The antibody Fv studied here covers a largely helical, highly charged surface of a PRD domain-containing protein from Bacillales. Its footprint runs from the target's N-terminus, across a helix and the acidic loop that follows it, to another helix later in the chain. All structures and binding outcomes below are computed predictions, with no laboratory measurement behind them.

Target: MDTLLERLEILEKSNVITENAKAICSKVIEQFVDEENASRYSMLITHLAMAVTRIERNETVYSPPDIIMNEVYLSSHFPAAVEKVAMIEKWMNGNFPEEERKFLYMHFVNVLSKP

Starting design: VH: QVQLQQSGADLVRPGASVKLSCTASGFPFTGSMMHWVKQRPEQGLEWIGRISVGDSDTKYAPKFQDKATLTADTSSNTAYLQLSSLTSEDTAVYYCGRGSFISSWGQGTTLTVSS VL: DIVMTQSQKLMSTSVGDRVSITCKASQIINSFLAWYQQKPGQSPKPLIYLASRRHTGVPDRFTGSGSGTDFTLTINNVQSDDLADYFCLQTNEYPRTFGAGTKLELK

The two are predicted to dock like this:
Amino acid sequence: MDTLLERLEILEKSNVITENAKAICSKVIEQFVDEENASRYSMLITHLAMAVTRIERNETVYSPPDIIMNEVYLSSHFPAAVEKVAMIEKWMNGNFPEEERKFLYMHFVNVLSKP
Amino acid sequence: QVQLQQSGADLVRPGASVKLSCTASGFPFTGSMMHWVKQRPEQGLEWIGRISVGDSDTKYAPKFQDKATLTADTSSNTAYLQLSSLTSEDTAVYYCGRGSFISSWGQGTTLTVSS
Amino acid sequence: DIVMTQSQKLMSTSVGDRVSITCKASQIINSFLAWYQQKPGQSPKPLIYLASRRHTGVPDRFTGSGSGTDFTLTINNVQSDDLADYFCLQTNEYPRTFGAGTKLELK
């Protein structure tokens, strides 16, 4: 947990991510992350920080491969992943582009699939 | 929008068991942290434990380790607190709470243990 | 277990005042502290998380500060609606532990 928050501070201070990206990530941490699962969320939180920053800077990404997304859409965890992304979009007062949404679905499905 | 609706007040005899419920709406239940907190007059707030919804990971305060059992049902979006071997010391208001930092609270359930 | 100490059990104030409520941890908890408001017969209302971040809908006259072991909730321009119990929670580790609370009342 501490390392995750420290990384966000470093990224924000070096202007790699925006203050709003750090704030959005802090809300996700508040809702879903504790000291027991922080390592599972590490890549998701870092990706989310970069995604929010890209949107604010009008930057884009390539979509994940369709074969990966087909497995994500078939996961029993996909409905829960959709709900979590929708909640983040409300906090942002905006929607992720489809390419960004796909990466976030993939990350949330992965985290929820771990025993 | 976020709502935690707890079960109604209960009156039980010493030595019995009780199962209190907390039904969630307006947020992603699966993957959330659900907490239970005891409040007695003059003794303040005591954290009982938390469950990570969607897996079986639980944490308990030491004094509640043999008293309380936390479960959750993702199909009904309901978290449960079971209290066993009830005594007069278990008479309290019990709250459920959501998130790693307990950001939303239910309305509380009054439990009275009396002969 | 981390002990959270709120040394002020009762504070008297007047509408319009600035009030500071303190909370001290028995060991370093970095910024893992939350603040709550509770009125009689009600559930706790969340105010602050991560020492200084306001929850949605919390007026900006409520500010949280501090890190490490010493934390402060400051209420500027106290309103009559702010008269309540205030308590802290450390969220650094399990078991979670609460402060005993500070009651804010009118003079």

Binder residues carry H: for the heavy chain or L: for the light chain, while target residues have no prefix. Numbering is sequential along each chain and follows no antibody scheme.

At the start, CDR-H3 lies against Glu30 and Gln31, CDR-H1 reaches Lys84 and Met87, and CDR-L1 covers the N-terminus. H:Arg50, L:Arg96 and H:Lys59 form salt bridges with the loop's Asp34, Glu35 and Glu36, respectively.

## Design 1: H:P28K and H:I102Y

This double mutant should, by prediction, bind far less avidly than the starting design. H:Pro28 in CDR-H1 rests against Phe32, Glu83, Lys84 and Met87, whereas H:Ile102 in CDR-H3 makes no lasting target contact. The variant cannot be placed reliably, so its contacts are unknown, and either replacement could be responsible. The starting design remains the current lead.

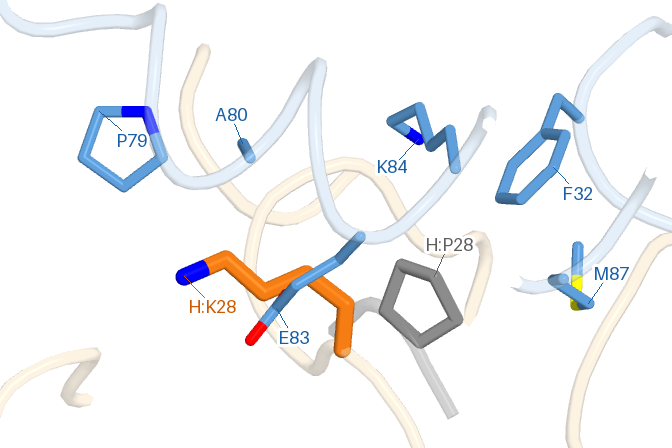
H:P28K overlaid on the earlier pose, with the old side chain gray, the new one orange, and target residues including Phe32, Lys84 and Met87 blue. Dashes in these pictures mark polar contacts in a single prediction; some don't hold up in repeat predictions, and the text doesn't count them.

## Design 2: L:N30M and L:R53H

My read on L:N30M with L:R53H is a large predicted loss in affinity. L:Asn30 in CDR-L1 hydrogen-bonds to Asp2, and L:Arg53 in CDR-L2 to Ser26. Losing these bonds might matter, but no dependable pose emerges to support that explanation. Neither replacement is kept.

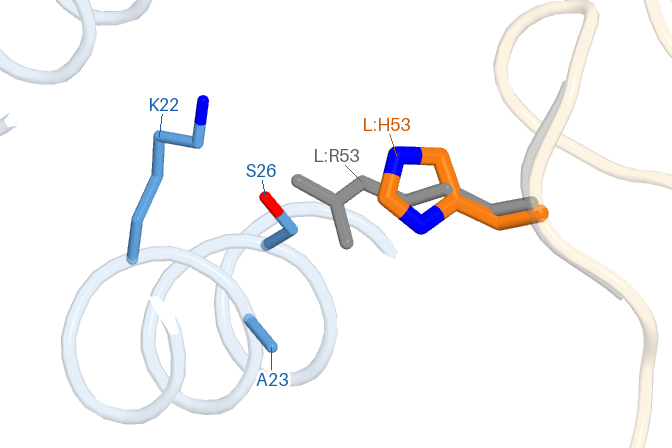
L:R53H overlaid on the earlier pose, beside Lys22, Ala23 and Ser26.

## Design 3: H:F101G and L:N30G

Against the target, H:F101G with L:N30G is predicted to make a better binder. In CDR-H3, the ring of H:Phe101 lies against Glu30, and glycine trades this for a backbone-to-backbone hydrogen bond. H:Ser100 gains a similar bond with Gln31, while L:Gly30 only grazes Asp2. In CDR-H1, H:Phe27 now meets Met87, and H:Gly31 takes over the bond to Lys84 from H:Thr30.

Removing the ring may let CDR-H3 settle against the end of the helix, although the two replacements cannot be separated. Both are carried forward in the current lead.

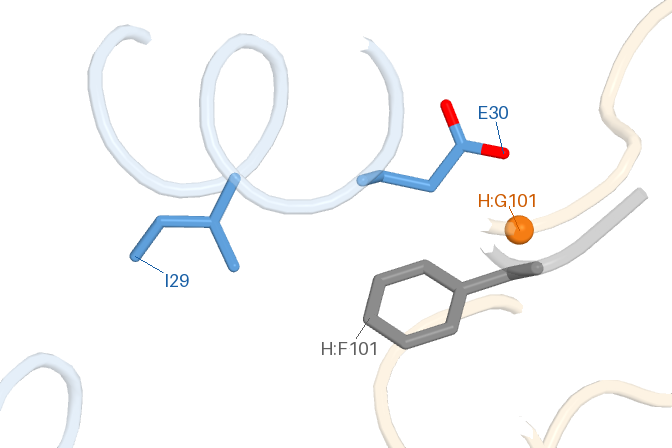
H:F101G beside Ile29 and Glu30.

## Design 4: H:P28K

Placed alone in the current lead, H:P28K shifts predicted binding sharply for the worse and is dropped. Proline fits against Glu83, Lys84 and Met87, but with lysine no trustworthy pose is found. The compact ring probably both fills this spot and shapes CDR-H1, whereas lysine adds flexibility and a positive charge near Lys84.

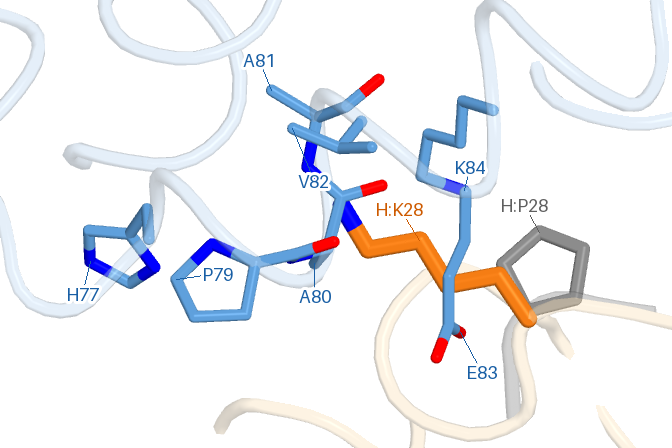
H:P28K overlaid on the earlier pose, near Ala80, Glu83 and Lys84.

## Design 5: L:S31W

The L:S31W mutant is expected to bind less avidly than the current lead. L:Ser31 in CDR-L1 just brushes Asp2 and Leu5. Tryptophan presses against Leu5 and Glu6, but across the interface H:Phe27 loses Met87. The bulky ring may nudge the whole Fv out of position, so added local contact need not help. Serine stays.

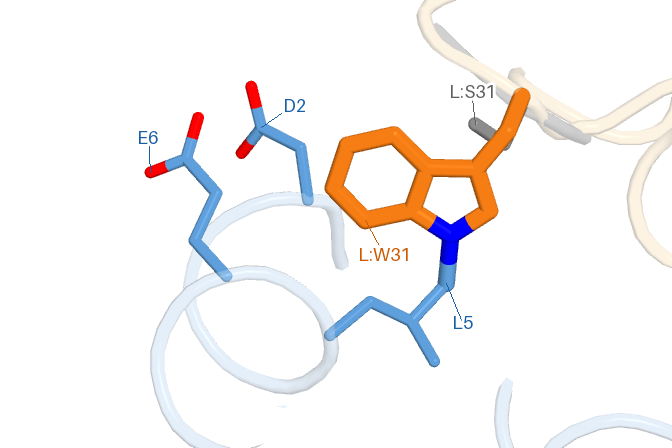
L:S31W beside Asp2, Leu5 and Glu6.

## Design 6: H:F27L

For H:F27L, the prediction reads as a gain in affinity. H:Phe27 in CDR-H1 leans on Met87, while leucine has no persistent target contact. Elsewhere, H:Asp55 comes to rest against Lys114. The contacts do not clearly explain the gain, though a smaller hydrophobic residue may suit the loop's shape. This becomes the current lead.

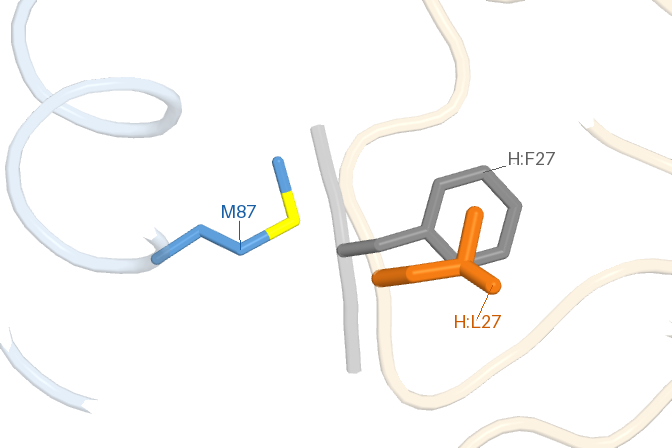
H:F27L beside Met87.

## Design 7: H:G101S and L:F32W

Together, H:G101S and L:F32W make for an essentially unchanged binder, as modelled. Serine keeps the backbone bond with Glu30 and also nestles against that residue. In CDR-L1, tryptophan covers Met1 and Leu5 as phenylalanine does, reaches Ile29 and hydrogen-bonds to Asp2. The extra contacts bring no net benefit, and the current lead stands.

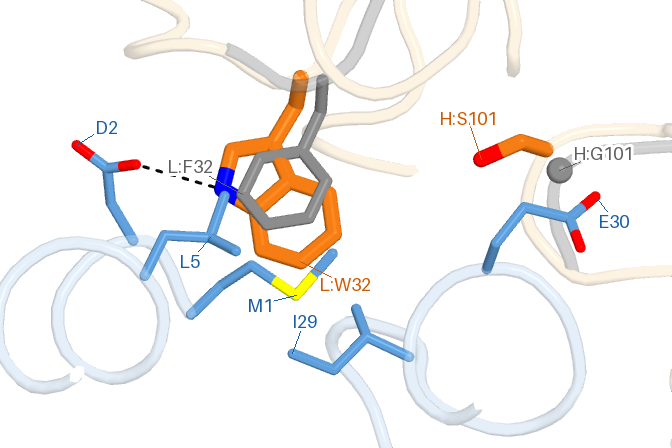
L:F32W and H:G101S with Met1, Asp2, Leu5, Ile29 and Glu30.

## Design 8: H:G31F and H:G101F

Introducing H:G31F and H:G101F gives a large unfavorable shift in computed binding. H:Gly31 sits at the edge of Phe32, Lys84 and Leu112, and H:Gly101 bonds to the Glu30 backbone. The variant has no reliable placement, and crowding is a plausible cause. Since the starting design accommodates H:Phe101, suspicion falls more on H:Phe31, without proof. Both glycines stay.

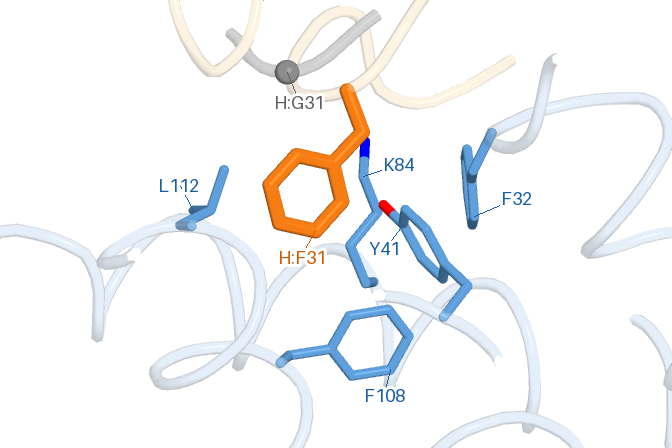
H:G31F among Phe32, Tyr41, Lys84, Phe108 and Leu112.

## Design 9: H:R98N

The H:R98N mutant is predicted to bind more avidly than the current lead. At the base of CDR-H3, both arginine and asparagine hydrogen-bond to Gln31. The short, neutral amide may make that bond at less cost in flexibility and desolvation. Although H:Asp55 loses touch with Lys114, and L:Tyr49 with Ser26, this design becomes the current lead.

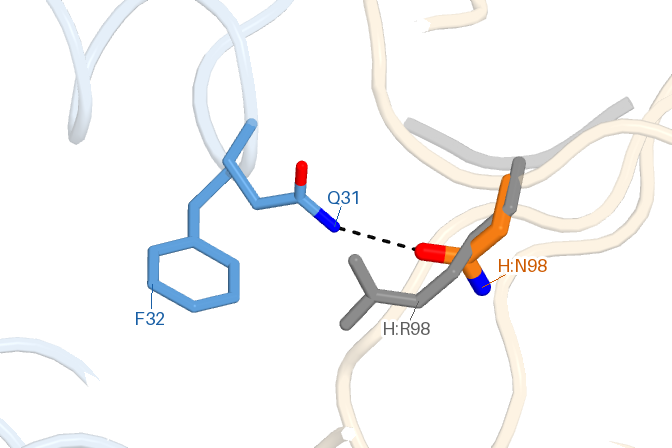
H:R98N beside Gln31 and Phe32.

## Design 10: H:N98D and H:S103P

My read on H:N98D with H:S103P is probably no real difference in predicted affinity. Aspartate preserves the hydrogen bond to Gln31. Farther along CDR-H3, proline gives up serine's own bond to Gln31 and lies against Glu30. Each replacement may be tolerated, or their effects may cancel. Neither is adopted.

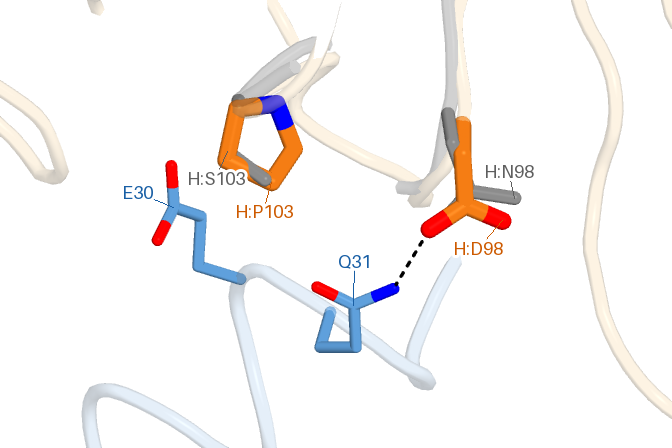
H:S103P and H:N98D beside Glu30 and Gln31.

## Design 11: H:F29L and H:G101S

Against the target, H:F29L with H:G101S is expected to make a much worse binder. H:Phe29 only skims Glu83, and leucine makes no stable contact. Yet CDR-H1 rearranges its contacts, with H:Pro28 losing Lys84 and Met87. H:Ser101 meets Glu30 as it does in Design 7, which suggests, without isolating the cause, that H:Phe29 supports its loop from within. The pair is discarded.

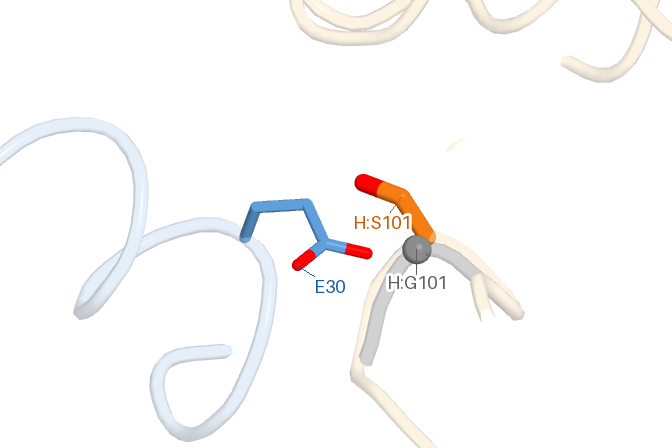
H:G101S beside Glu30.

## Design 12: L:Y49E

In the current lead, L:Y49E moves modelled binding in a strongly unfavorable direction. The framework residue L:Tyr49 lies across Lys27 and Glu30. Glutamate still touches Glu30 but brings like charges together, probably causing repulsion. Nearby, L:Arg53 loses its salt bridge with Glu19. Tyrosine is retained.

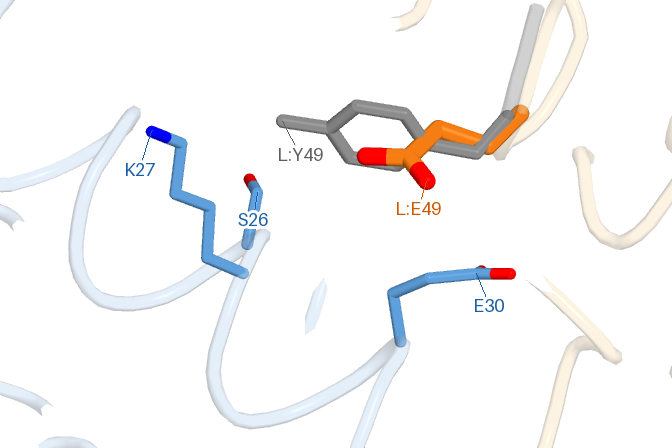
L:Y49E beside Ser26, Lys27 and Glu30.

## Design 13: L:R53D and L:E93N

This double mutant is expected to bind about as well as the current lead. L:Arg53 pairs with Glu19, touches Ala23 and bonds to Ser26, but also sits near the positive Lys22. Aspartate keeps only a glancing contact with Ser26, so relief of repulsion may offset the lost interactions. In CDR-L3, L:Asn93 bonds to Glu35 through its backbone, just as L:Glu93 does. The current lead is unchanged.

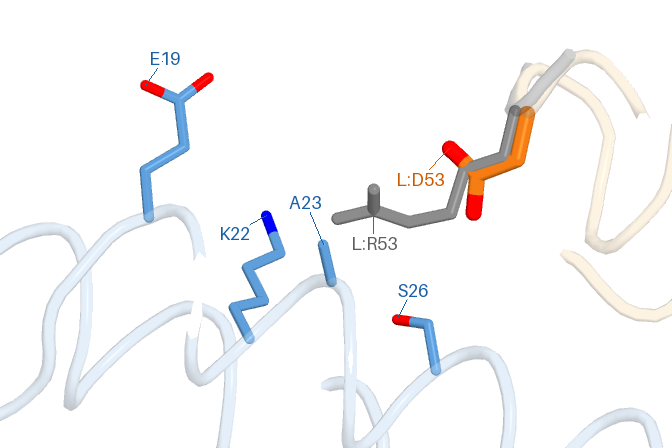
L:R53D with Glu19, Lys22, Ala23 and Ser26.

## Design 14: L:Y49R and L:E93N

I read L:Y49R with L:E93N as a large loss in computed affinity. Arginine spans Lys27 and Glu30 as tyrosine does, but puts positive charge beside Lys27, and L:Arg53 again loses Glu19. L:Asn93 now scarcely reaches Glu35. Because L:E93N also appears in the neutral Design 13, the arginine is the likelier cause. Neither is kept.

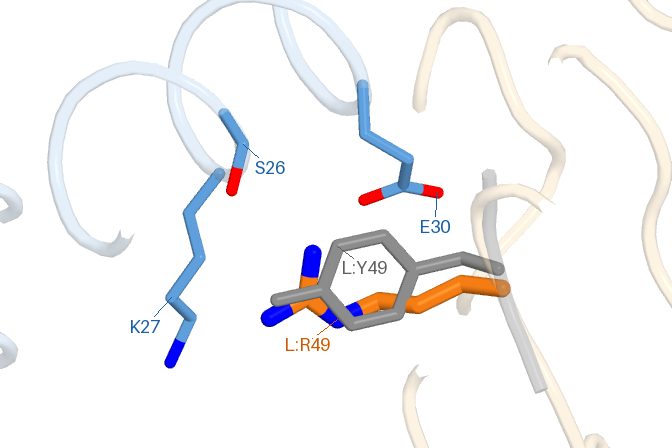
L:Y49R beside Ser26, Lys27 and Glu30.

## Design 15: L:Y49K

L:Y49K is predicted to make a far worse binder and is rejected. Lysine exchanges tyrosine's packing across Lys27 and Glu30 for a salt bridge with Glu30. Meanwhile, the backbone bonds from H:Ser100 to Gln31 and from H:Gly101 to Glu30 disappear. Even an attractive charge pair seems a poor substitute for the neutral ring, which may help keep CDR-H3 aligned.

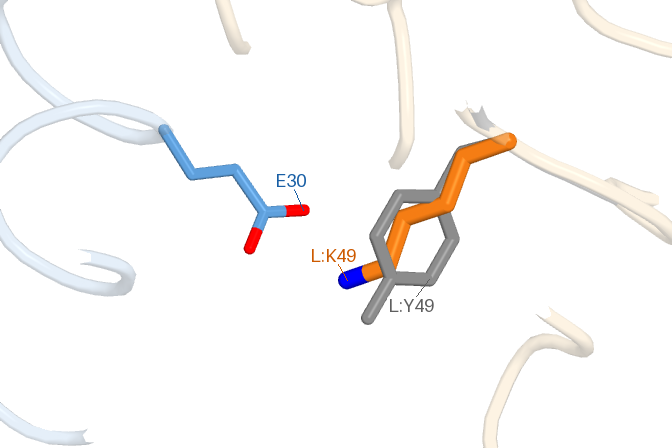
L:Y49K beside Glu30, with the old binder overlaid on the new pose.

## What the predictions favor

The best design overall is Design 9, which carries H:F27L, H:R98N, H:F101G and L:N30G. It is predicted to bind far better than the start, with a confidently modelled interface.

Final design: VH: QVQLQQSGADLVRPGASVKLSCTASGLPFTGSMMHWVKQRPEQGLEWIGRISVGDSDTKYAPKFQDKATLTADTSSNTAYLQLSSLTSEDTAVYYCGNGSGISSWGQGTTLTVSS VL: DIVMTQSQKLMSTSVGDRVSITCKASQIIGSFLAWYQQKPGQSPKPLIYLASRRHTGVPDRFTGSGSGTDFTLTINNVQSDDLADYFCLQTNEYPRTFGAGTKLELK

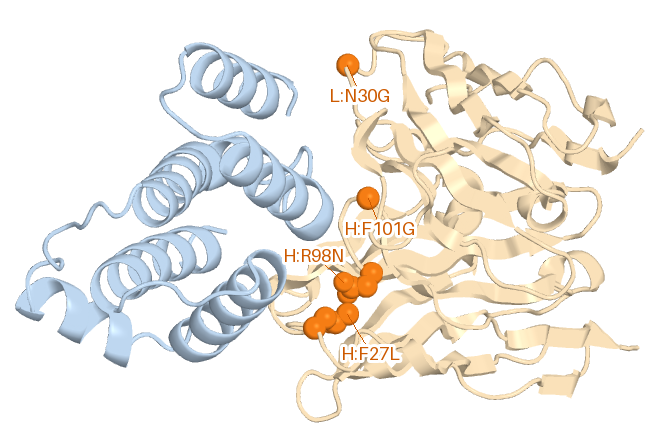
The final complex, with the target pale blue, the binder pale orange and the side chains that differ from the start as orange spheres.

At the center, the predictions favor a CDR-H3 whose backbone bonds to Glu30 and Gln31, with a small residue at H:101 and a short polar partner for Gln31 at H:98. In CDR-H1, they favor proline at H:28 and leucine over phenylalanine at H:27. Evidence from paired replacements also supports keeping H:Phe29, H:Gly31 and L:Gly30.

The neutral aromatic L:Tyr49 suits the surface across Lys27 and Glu30, and an aromatic at L:32 covers Met1 and Leu5. H:Arg50, H:Lys59 and L:Tyr94 hold the acidic loop, although no replacement tests them. The predictions argue against charge of either sign at L:49, lysine at H:28, and bulky rings at L:31 and probably H:31.